The target was an ATP synthase F1 complex delta/epsilon subunit N-terminal domain-containing protein from the Parcubacteria group.

Target sequence: MKLTIAKIDKILFSGEAESVTVPGRAGEMTILAHHMPLITTLKEGTITVKQKEGEPVEYPLSSGFLEVGKNETVILV

Starting antibody Fv, numbered sequentially along each chain: VH: QVQLQQSGADLVRPGASVKLSCTASGFTLIKDYIHWVKQRPEQGLEWIGRIKLKNGETKYAPKFQDKATLTADTSSNTAYLQLSSLTSEDTAVYYCGRGRSLSSWGQGTTLTVSS VL: DIVMTQSQKLMSTSVGDRVSITCKASQIVFLLVAWYQQKPGQSPKPLIYLAEYRQTGVPDRFTGSGSGTDFTLTINNVQSDDLADYFCLQSYSDPYTFGAGTKLELK

In silico complex, binder last:
């Protein structure tokens, strides 16, 4: 899936991801390709991005928003 | 905290092989990667490759594909760097590091290849 | 391979100064840059990861900034203990690559 993680002034991650795991309000959740559309707030925790190859990247997070769209997933922090 | 303990200094002859070790201790995640880095005073730091401790999955820098072999022993939390057909160019300090940002480093192993 | 360029090989400073060490990537690496301090005979000490996050135990006078291709390590109120070599690393794309280093010394 196409994933973007951004602040107002810069992009933290942009590219293809196999999954992204986020700290949702109701608990940790993992987004895969073809996930149904979703918008939710994120609480303090860690965003984990897993790509086809290489070690997962972990981003610290104090708060944010997740939008799962049809063609792209966006996380604003 | 993860600590990385490397094997001691080694002096070897050209043409030989050597196997350097890096043991992780403390709290270690089962899916962690160990990276290997070569340092020479005039050449700086060079990434050799990485290995996933749980399953032995490896990735090498192209420069080291024919020089280095990475292995792991999951039961002892130990990663190994084997260097073959040693030359004077292999004289260096070798570090292991943990994770994508290399957030923990071993103390380094000095390898001297005497001519 | 992504080249990480530290254009300043040597920087002279005084205790109490503010110093900025730069690192430029040959292509976009987003935030996947780390900074290390190294003193003679020691292994590199991690300072900054993801361009801007301090490692545990690193004084807050060390700050990282930048994204994309241009990255800066700033040392405020330089102490004598801060005199060392400083390296950047990109971990966005294989092979991982390091900058050649910047040596910080006293005037």
């Amino acid at each position: 899936m196409k994933l973007t993680i951004a602040k107002i002034d810069k992009i933290l991650f942009s590219g293809e991801a196999e999954s992204v795991t986020v700290p949702g309000r109701a608990g940790e959740m993992t987004i895969l390709a073809h996930h149904m559309p979703l918008i939710t707030t994120l609480k303090e925790g860690t965003i984990t991005v897993k790509q086809k190859e290489g070690e997962p990247v972990e981003y610290p997070l104090s708060s944010g928003f997740l939008e799962v769209g049809k063609n792209e997933t966006v996380i604003l922090v | 905290q993860v600590q990385l303990q490397q094997s001691g200094a080694d002096l070897v002859r050209p043409g030989a092989s050597v196997k350097l070790s890096c043991t992780a201790s403390g709290f270690t995640l089962i899916k962690d990667y160990i990276h290997w880095v070569k340092q020479r005073p005039e050449q700086g730091l060079e990434w050799i490759g990485r290995i996933k401790l749980k399953n032995g999955e490896t990735k090498y820098a192209p420069k080291f594909q024919d020089k280095a072999t990475l292995t792991a022993d999951t039961s002892s939390n130990t990663a190994y760097l084997q260097l073959s057909s040693l030359t004077s160019e292999d004289t260096a300090v070798y570090y292991c590091g943990r994770g994508r940002s290399l957030s923990s480093w071993g103390q380094g192993t000095t390898l001297t290849v005497s001519s | 391979d992504i080249v990480m360029t530290q254009s300043q090989k040597l920087m002279s400073t005084s205790v109490g100064d503010r110093v900025s060490i730069t690192c430029k990537a040959s292509q976009i690496v987003f935030l996947l840059v780390a900074w290390y301090q190294q003193k003679p005979g020691q292994s590199p000490k991690p300072l900054i990861y993801l361009a801007e996050y301090r490692q545990t135990g690193v004084p807050d006078r060390f700050t990282g900034s930048g994204s994309g291709t241009d990255f800066t390590l700033t040392i405020n109120n330089v102490q004598s203990d801060d005199l060392a070599d400083y390296f950047c690393l990109q971990s966005y794309s294989d092979p991982y690559t390091f900058g050649a280093g910047t040596k910080l010394e006293l005037k």

All structures and binding effects described here were computed, not measured.

The first candidate, VH L102->F + VL Y92->N, was a better predicted binder than the starting design and became the parent. VH position 102, in CDR-H3, made no stable contact with the target before or after, and in CDR-L3 the asparagine gave up the tyrosine's faint contact with target S14. The contacts did not explain the gain.

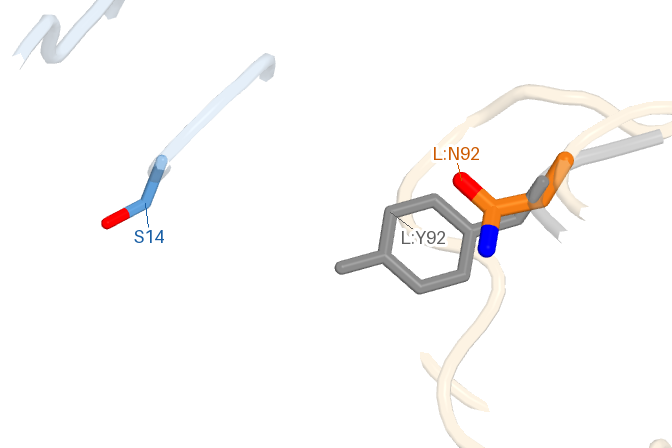
VL Y92->N near target S14, with the old side chain in gray, the new one in orange and target residues in blue. Dashes in these pictures mark polar contacts in a single prediction; the text follows the consensus of the predictions, so the two can differ.

With VL F30->Y + VL Y53->F, computed binding stayed about level, and the parent was kept. In CDR-L1, F30 had packed against target S14, and the tyrosine reached I11 as well. In CDR-L2, phenylalanine lay against target P60 just as tyrosine had. Both positions stayed aromatic, and neither hydroxyl appeared to matter much.

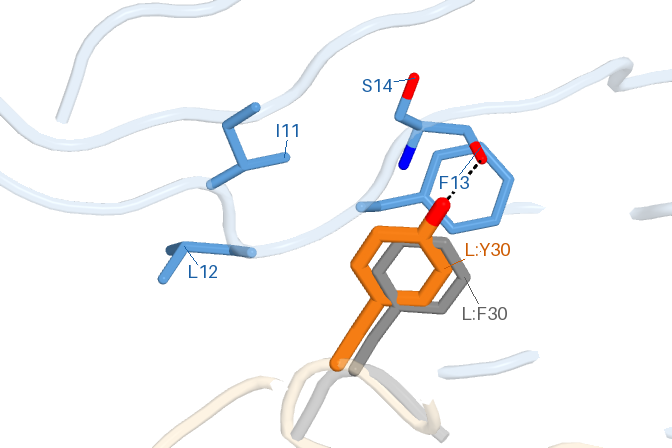
VL F30->Y beside target I11, L12, F13 and S14.

The predicted effect of VH G99->P + VH R100->M + VL L31->G + VL Y49->I was strongly negative. R100 in CDR-H3 had hydrogen-bonded to target E55, both through its own backbone and to the backbone of E55, while packing against E55 and V57. Methionine only grazed E55. Glycine at VL 31 gave up the leucine's packing on target L12, and VH P99 and VL I49 lost light contacts with E55 and P60, respectively. New packing by VH Y33 on target P56 and VL S67 on target K10 did not compensate.

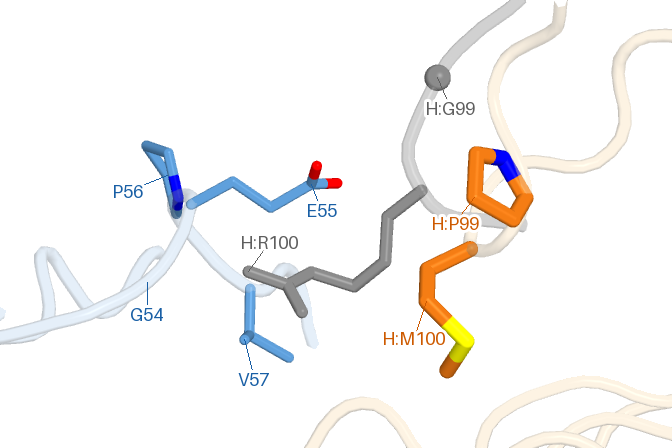
VH R100->M + VH G99->P at the target loop around E55, P56 and V57.

For VH Y33->W + VH G99->N + VL F30->I + VL Y49->N, computed binding went down. Tryptophan in CDR-H1 still packed on target E55, and VH N99 still brushed it. The visible losses were in VL, where I30 traded the ring's packing on target S14 for glancing contacts with I11 and L12, and framework position 49 no longer reached P60.

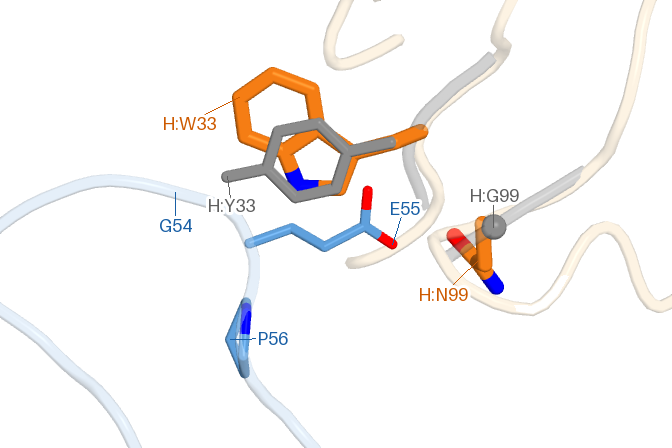
VH Y33->W + VH G99->N next to target G54, E55 and P56.

VH R100->V + VL L50->F was a far poorer predicted binder. The complex could not be modelled with confidence, so the new contacts were unknown. In the parent, R100 had held target E55 and V57, and L50 in CDR-L2 had rested against target Y59. A short valine could plausibly not replace the arginine's reach, and phenylalanine may have crowded Y59.

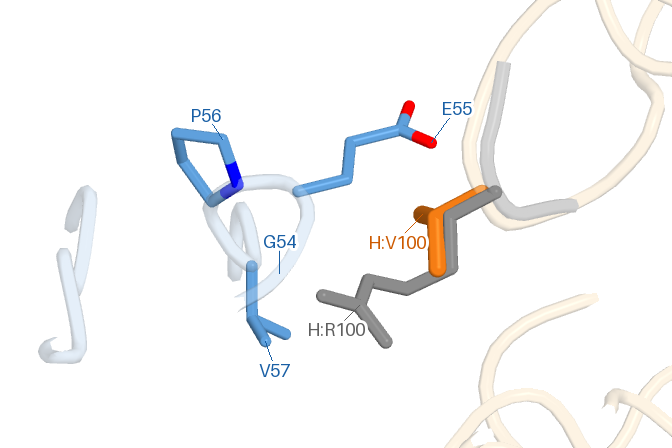
VH R100->V near target E55 and V57, with the candidate overlaid on the parent's pose.

Computed binding went up with VH D32->S + VH L53->A, and this candidate became the parent. Neither position, in CDR-H1 and CDR-H2 respectively, held a lasting contact with the target in either form. Neighboring VH Y33, however, gained packing on target P56. The smaller side chains may have let the loops settle closer, an indirect effect that could not be assigned to either substitution.

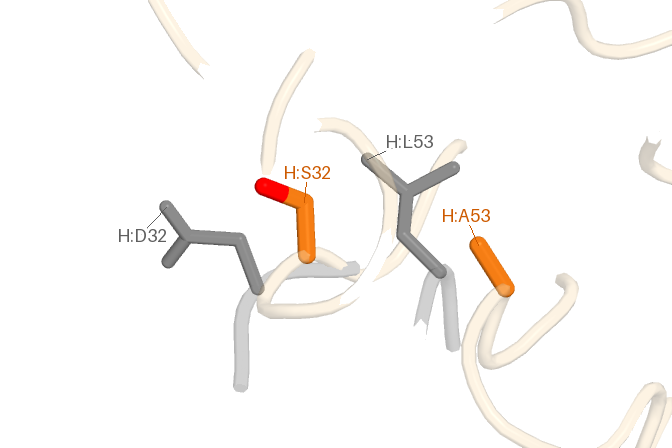
VH D32->S + VH L53->A, with no target residue near enough to be drawn.

The pair VH R50->S + VH R100->H was expected to reduce affinity. H100 kept the hydrogen bond from its own backbone to target E55 and the packing on E55 and V57, but lost the bond to the backbone of E55. Serine in CDR-H2 dropped R50's light contacts with target G54 and E55. Removing both arginines also took positive charge away from an acidic loop, which probably added to the cost.

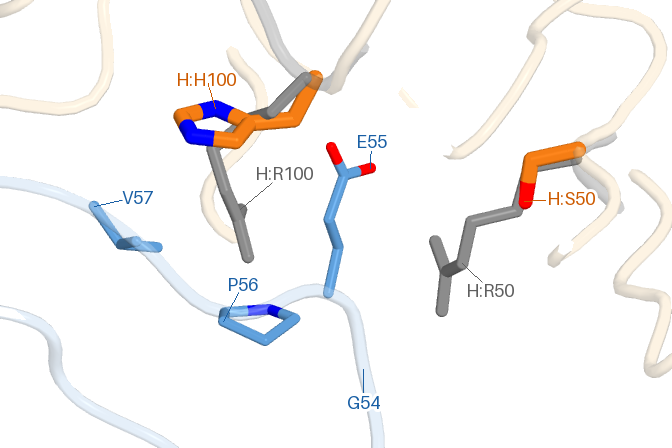
VH R100->H + VH R50->S facing target G54, E55, P56 and V57.

Next came VH E57->K + VH S101->F + VL F30->Y + VL L31->M, whose predicted effect was positive, making it the new parent. In CDR-H2, E57 had made no stable contact, whereas lysine formed a salt bridge with target E53. The long, flexible VL M31 kept the packing on target L12 and extended it to K10. VL Y30 lay against I11 and S14 without the L12 contact that F30 made in this parent, and VH F101 stayed clear of the target. The salt bridge and the methionine's reach were plausible contributors, though neither was tested alone.

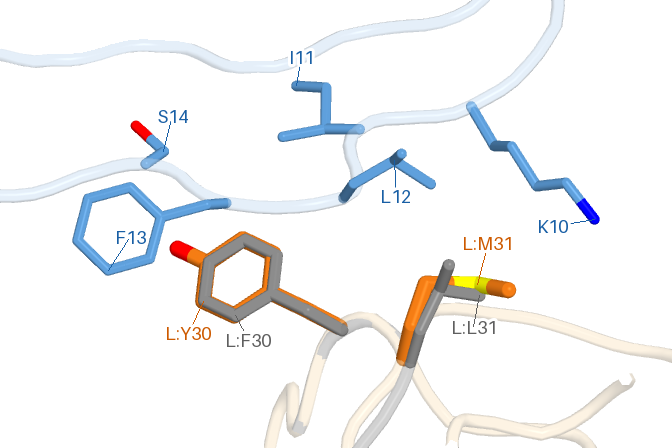
VL F30->Y + VL L31->M along target residues K10 to S14.

Combining VH Y33->I + VL Y96->E gave a poorer predicted binder. Isoleucine still packed on target E55 but no longer on P56, which the tyrosine ring had covered. In CDR-L3, Y96 had just reached E55, while glutamate made no stable contact and may have placed an unwelcome negative charge nearby.

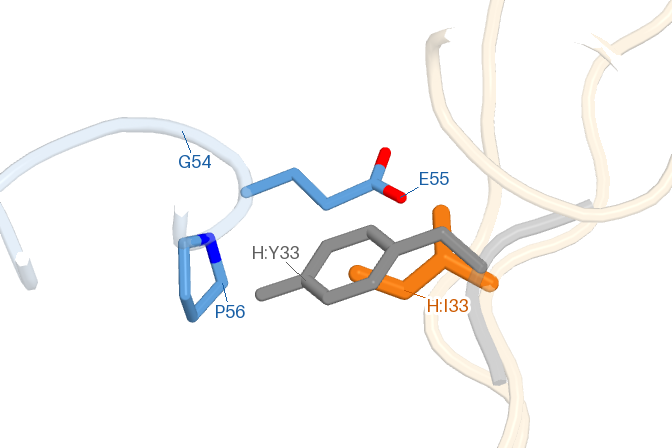
VH Y33->I beside target G54, E55 and P56.

After VH G99->A + VL Y30->P, computed binding went down sharply. Alanine skimmed target E55 much as glycine had. Proline, however, surrendered the packing on target I11 and S14 and only brushed L12. The lost ring was the visible change, although either substitution could also have altered the shape of its loop.

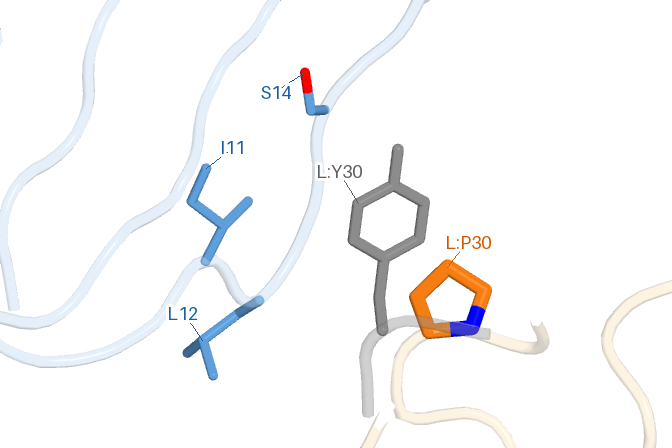
VL Y30->P opposite target I11, L12 and S14.

The predicted effect was negative for VH Y33->A + VH K57->H + VL Y49->M + VL Y53->V. In VH, A33 kept target E55 but lost P56, and the shorter, mostly neutral H57 made no salt bridge with target E53. In VL, V53 was left with a marginal contact to target P60, and M49 with none. A new hydrogen bond from VH K52 to the backbone of target G54 did not make up the difference.

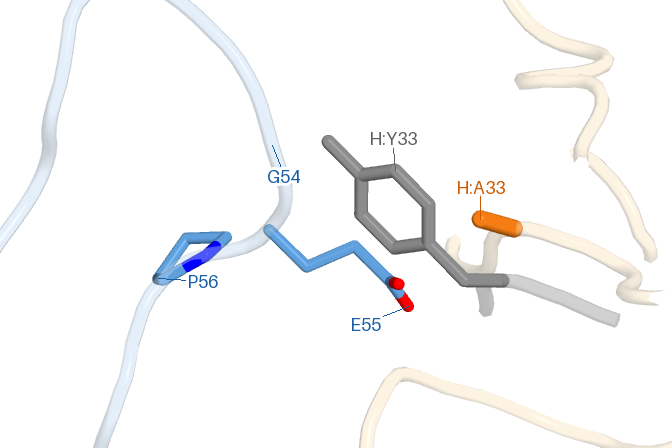
VH Y33->A near target G54, E55 and P56.

VH K57->D + VL Y30->G + VL L32->T + VL L50->A was expected to reduce affinity greatly. Aspartate could not pair with target E53, and the smaller VL residues lost their partners: position 30 left I11 and S14, position 32 left V57, and position 50 left Y59. VL M31 also came away from target K10 and L12, and VL S67 from K10. Although VL Y49 now packed on P60, much of the VL surface had disengaged.

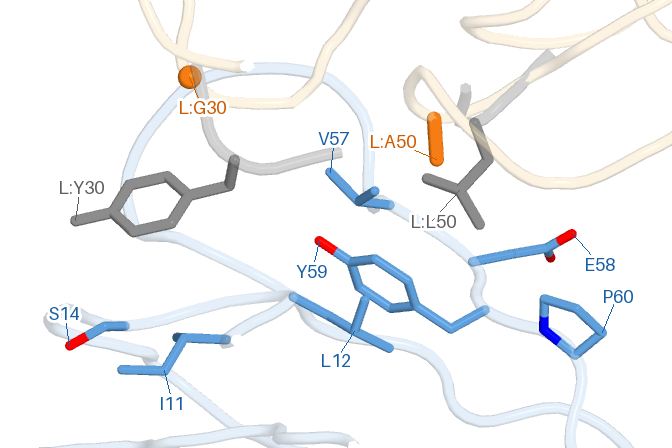
VL L50->A + VL Y30->G with target I11, L12, S14 and V57 to P60.

With VL Y49->L + VL L50->G, the candidate was a much poorer predicted binder. Glycine left no side chain to pack on target Y59, and L49 lost the tyrosine's slight contact with P60. VL Y30 gained packing on target L12, to little avail. Since L50 had made the firmer contact, its removal was the likelier cause.

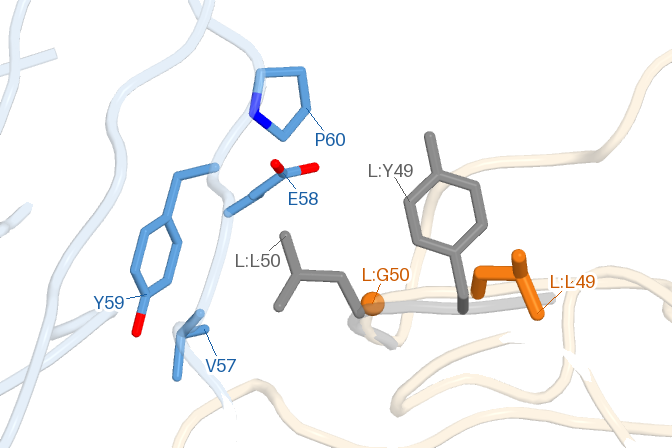
VL L50->G + VL Y49->L across from target V57, E58, Y59 and P60.

Computed binding went down for VH Y33->D + VH G99->P. D33 packed on target E55 and hydrogen-bonded to it through its own backbone, but it lost P56 and brought like charges close together. P99 kept only the light contact with E55 that glycine had made. Repulsion, lost packing or a stiffer CDR-H3 could each have outweighed the new bond.

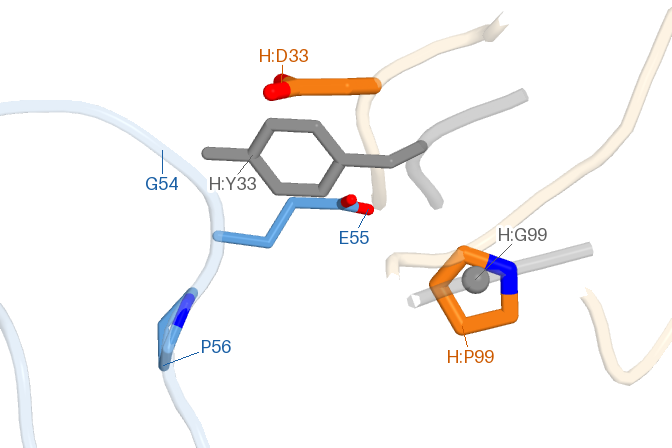
VH Y33->D + VH G99->P at target G54, E55 and P56.

VL Y30->R + VL Y53->D had a strongly negative predicted effect. Instead of packing on target I11 and S14, arginine only grazed F13, S14 and Q51, and aspartate scarcely reached P60. VL E52 also lost its salt bridge with target K7, and VL S67 its packing on K10. Replacing both rings with charged groups seemed to have loosened the surrounding interface too.

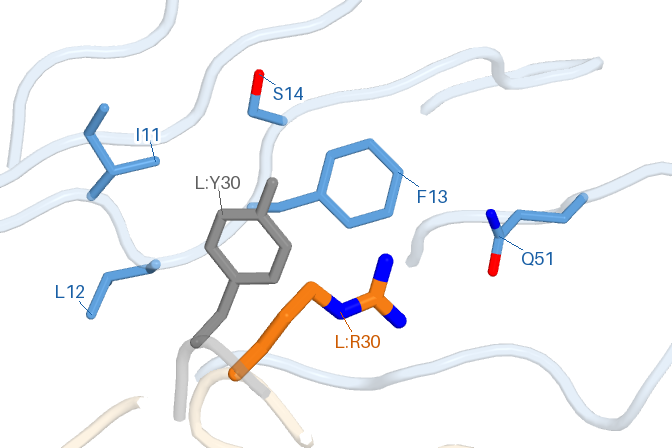
VL Y30->R among target I11, L12, F13, S14 and Q51.

The substitutions VL Y30->E + VL Y53->F were expected to reduce affinity. F53 preserved the packing on target P60, but E30 lost I11 and only brushed S14, and VL S67 came off target K10. Because F53 had been tolerated in the second candidate, the glutamate was the more probable cause, being a poor match for a partly hydrophobic patch.

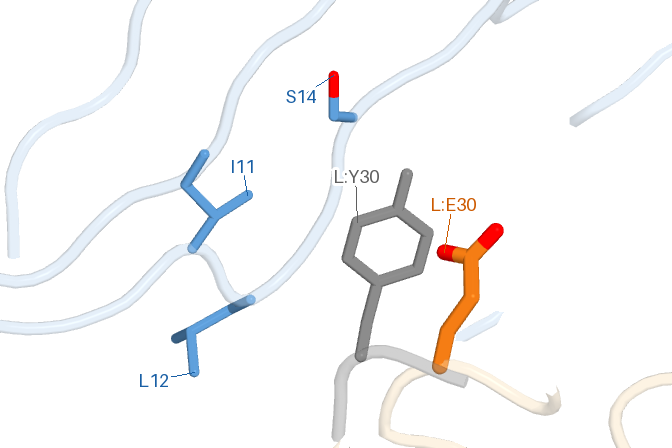
VL Y30->E next to target I11, L12 and S14.

For VH Y33->R + VH G99->V + VL L32->N + VL L50->Y, computed binding went down steeply, and no reliable pose emerged. The parent had used VH Y33 against target E55 and P56, VH G99 at the edge of E55, and VL L32 and L50 against V57 and Y59. Added bulk at VH 99 and VL 50, or a polar group facing V57, may have spoiled the fit, but there were no contacts to confirm this.

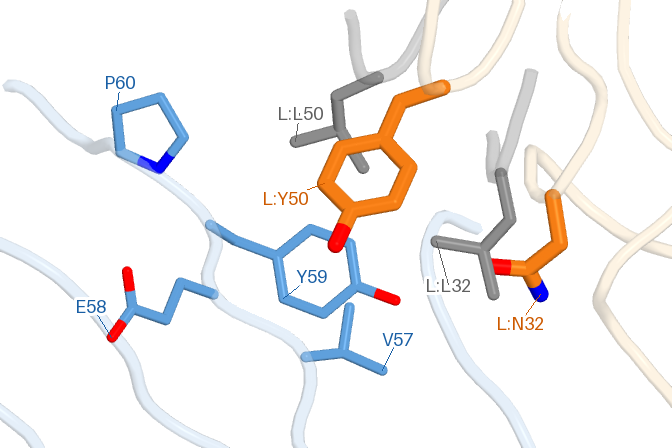
VL L50->Y + VL L32->N near target V57, E58, Y59 and P60.

The best design was therefore the eighth candidate, a far better predicted binder than the start, with a confidently modelled interface. It carried VH D32->S + L53->A + E57->K + S101->F + L102->F and VL F30->Y + L31->M + Y92->N.

Final sequence: VH: QVQLQQSGADLVRPGASVKLSCTASGFTLIKSYIHWVKQRPEQGLEWIGRIKAKNGKTKYAPKFQDKATLTADTSSNTAYLQLSSLTSEDTAVYYCGRGRFFSSWGQGTTLTVSS VL: DIVMTQSQKLMSTSVGDRVSITCKASQIVYMLVAWYQQKPGQSPKPLIYLAEYRQTGVPDRFTGSGSGTDFTLTINNVQSDDLADYFCLQSNSDPYTFGAGTKLELK

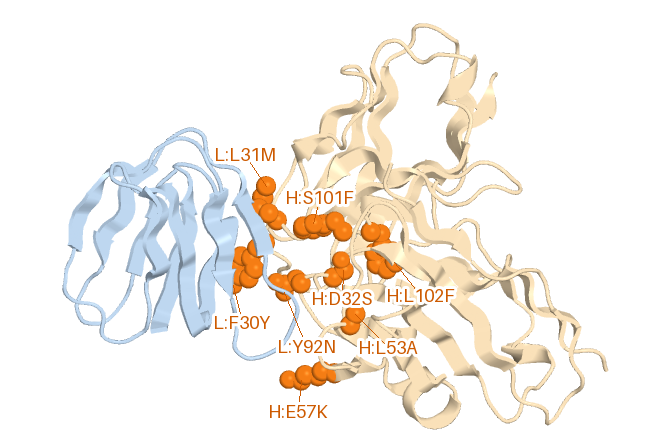
The whole final complex, with the target in pale blue, the binder in pale orange and side chains that differ from the start as orange spheres.

Against the target's acidic E53 to P56 loop, the predictions favored positive charge and hydrogen bonding from VH: R100 on E55 and V57, H35 bonded to E55, and K57 paired with E53. They also favored tyrosine at VH 33, covering E55 and P56, and glycine at VH 99.

Against the target's strands, they favored mostly aromatic and aliphatic packing from VL: tyrosine or phenylalanine at 30 for I11 and S14, methionine or leucine at 31 for L12, leucine at 32 for V57, leucine at 50 for Y59, and an aromatic ring at 53 for P60. The useful negative charge was VL E52, paired with target K7 and K10, with framework S67 also resting on K10.

Because substitutions always came in groups, the cautions were inferences. The predictions disfavored replacing VH R100, Y33, G99 or VL Y49, making VL L50 either smaller or aromatic, and exchanging the rings at VL 30 and 53 for small or charged side chains. They also argued against placing acidic residues near the target's E53 and E55.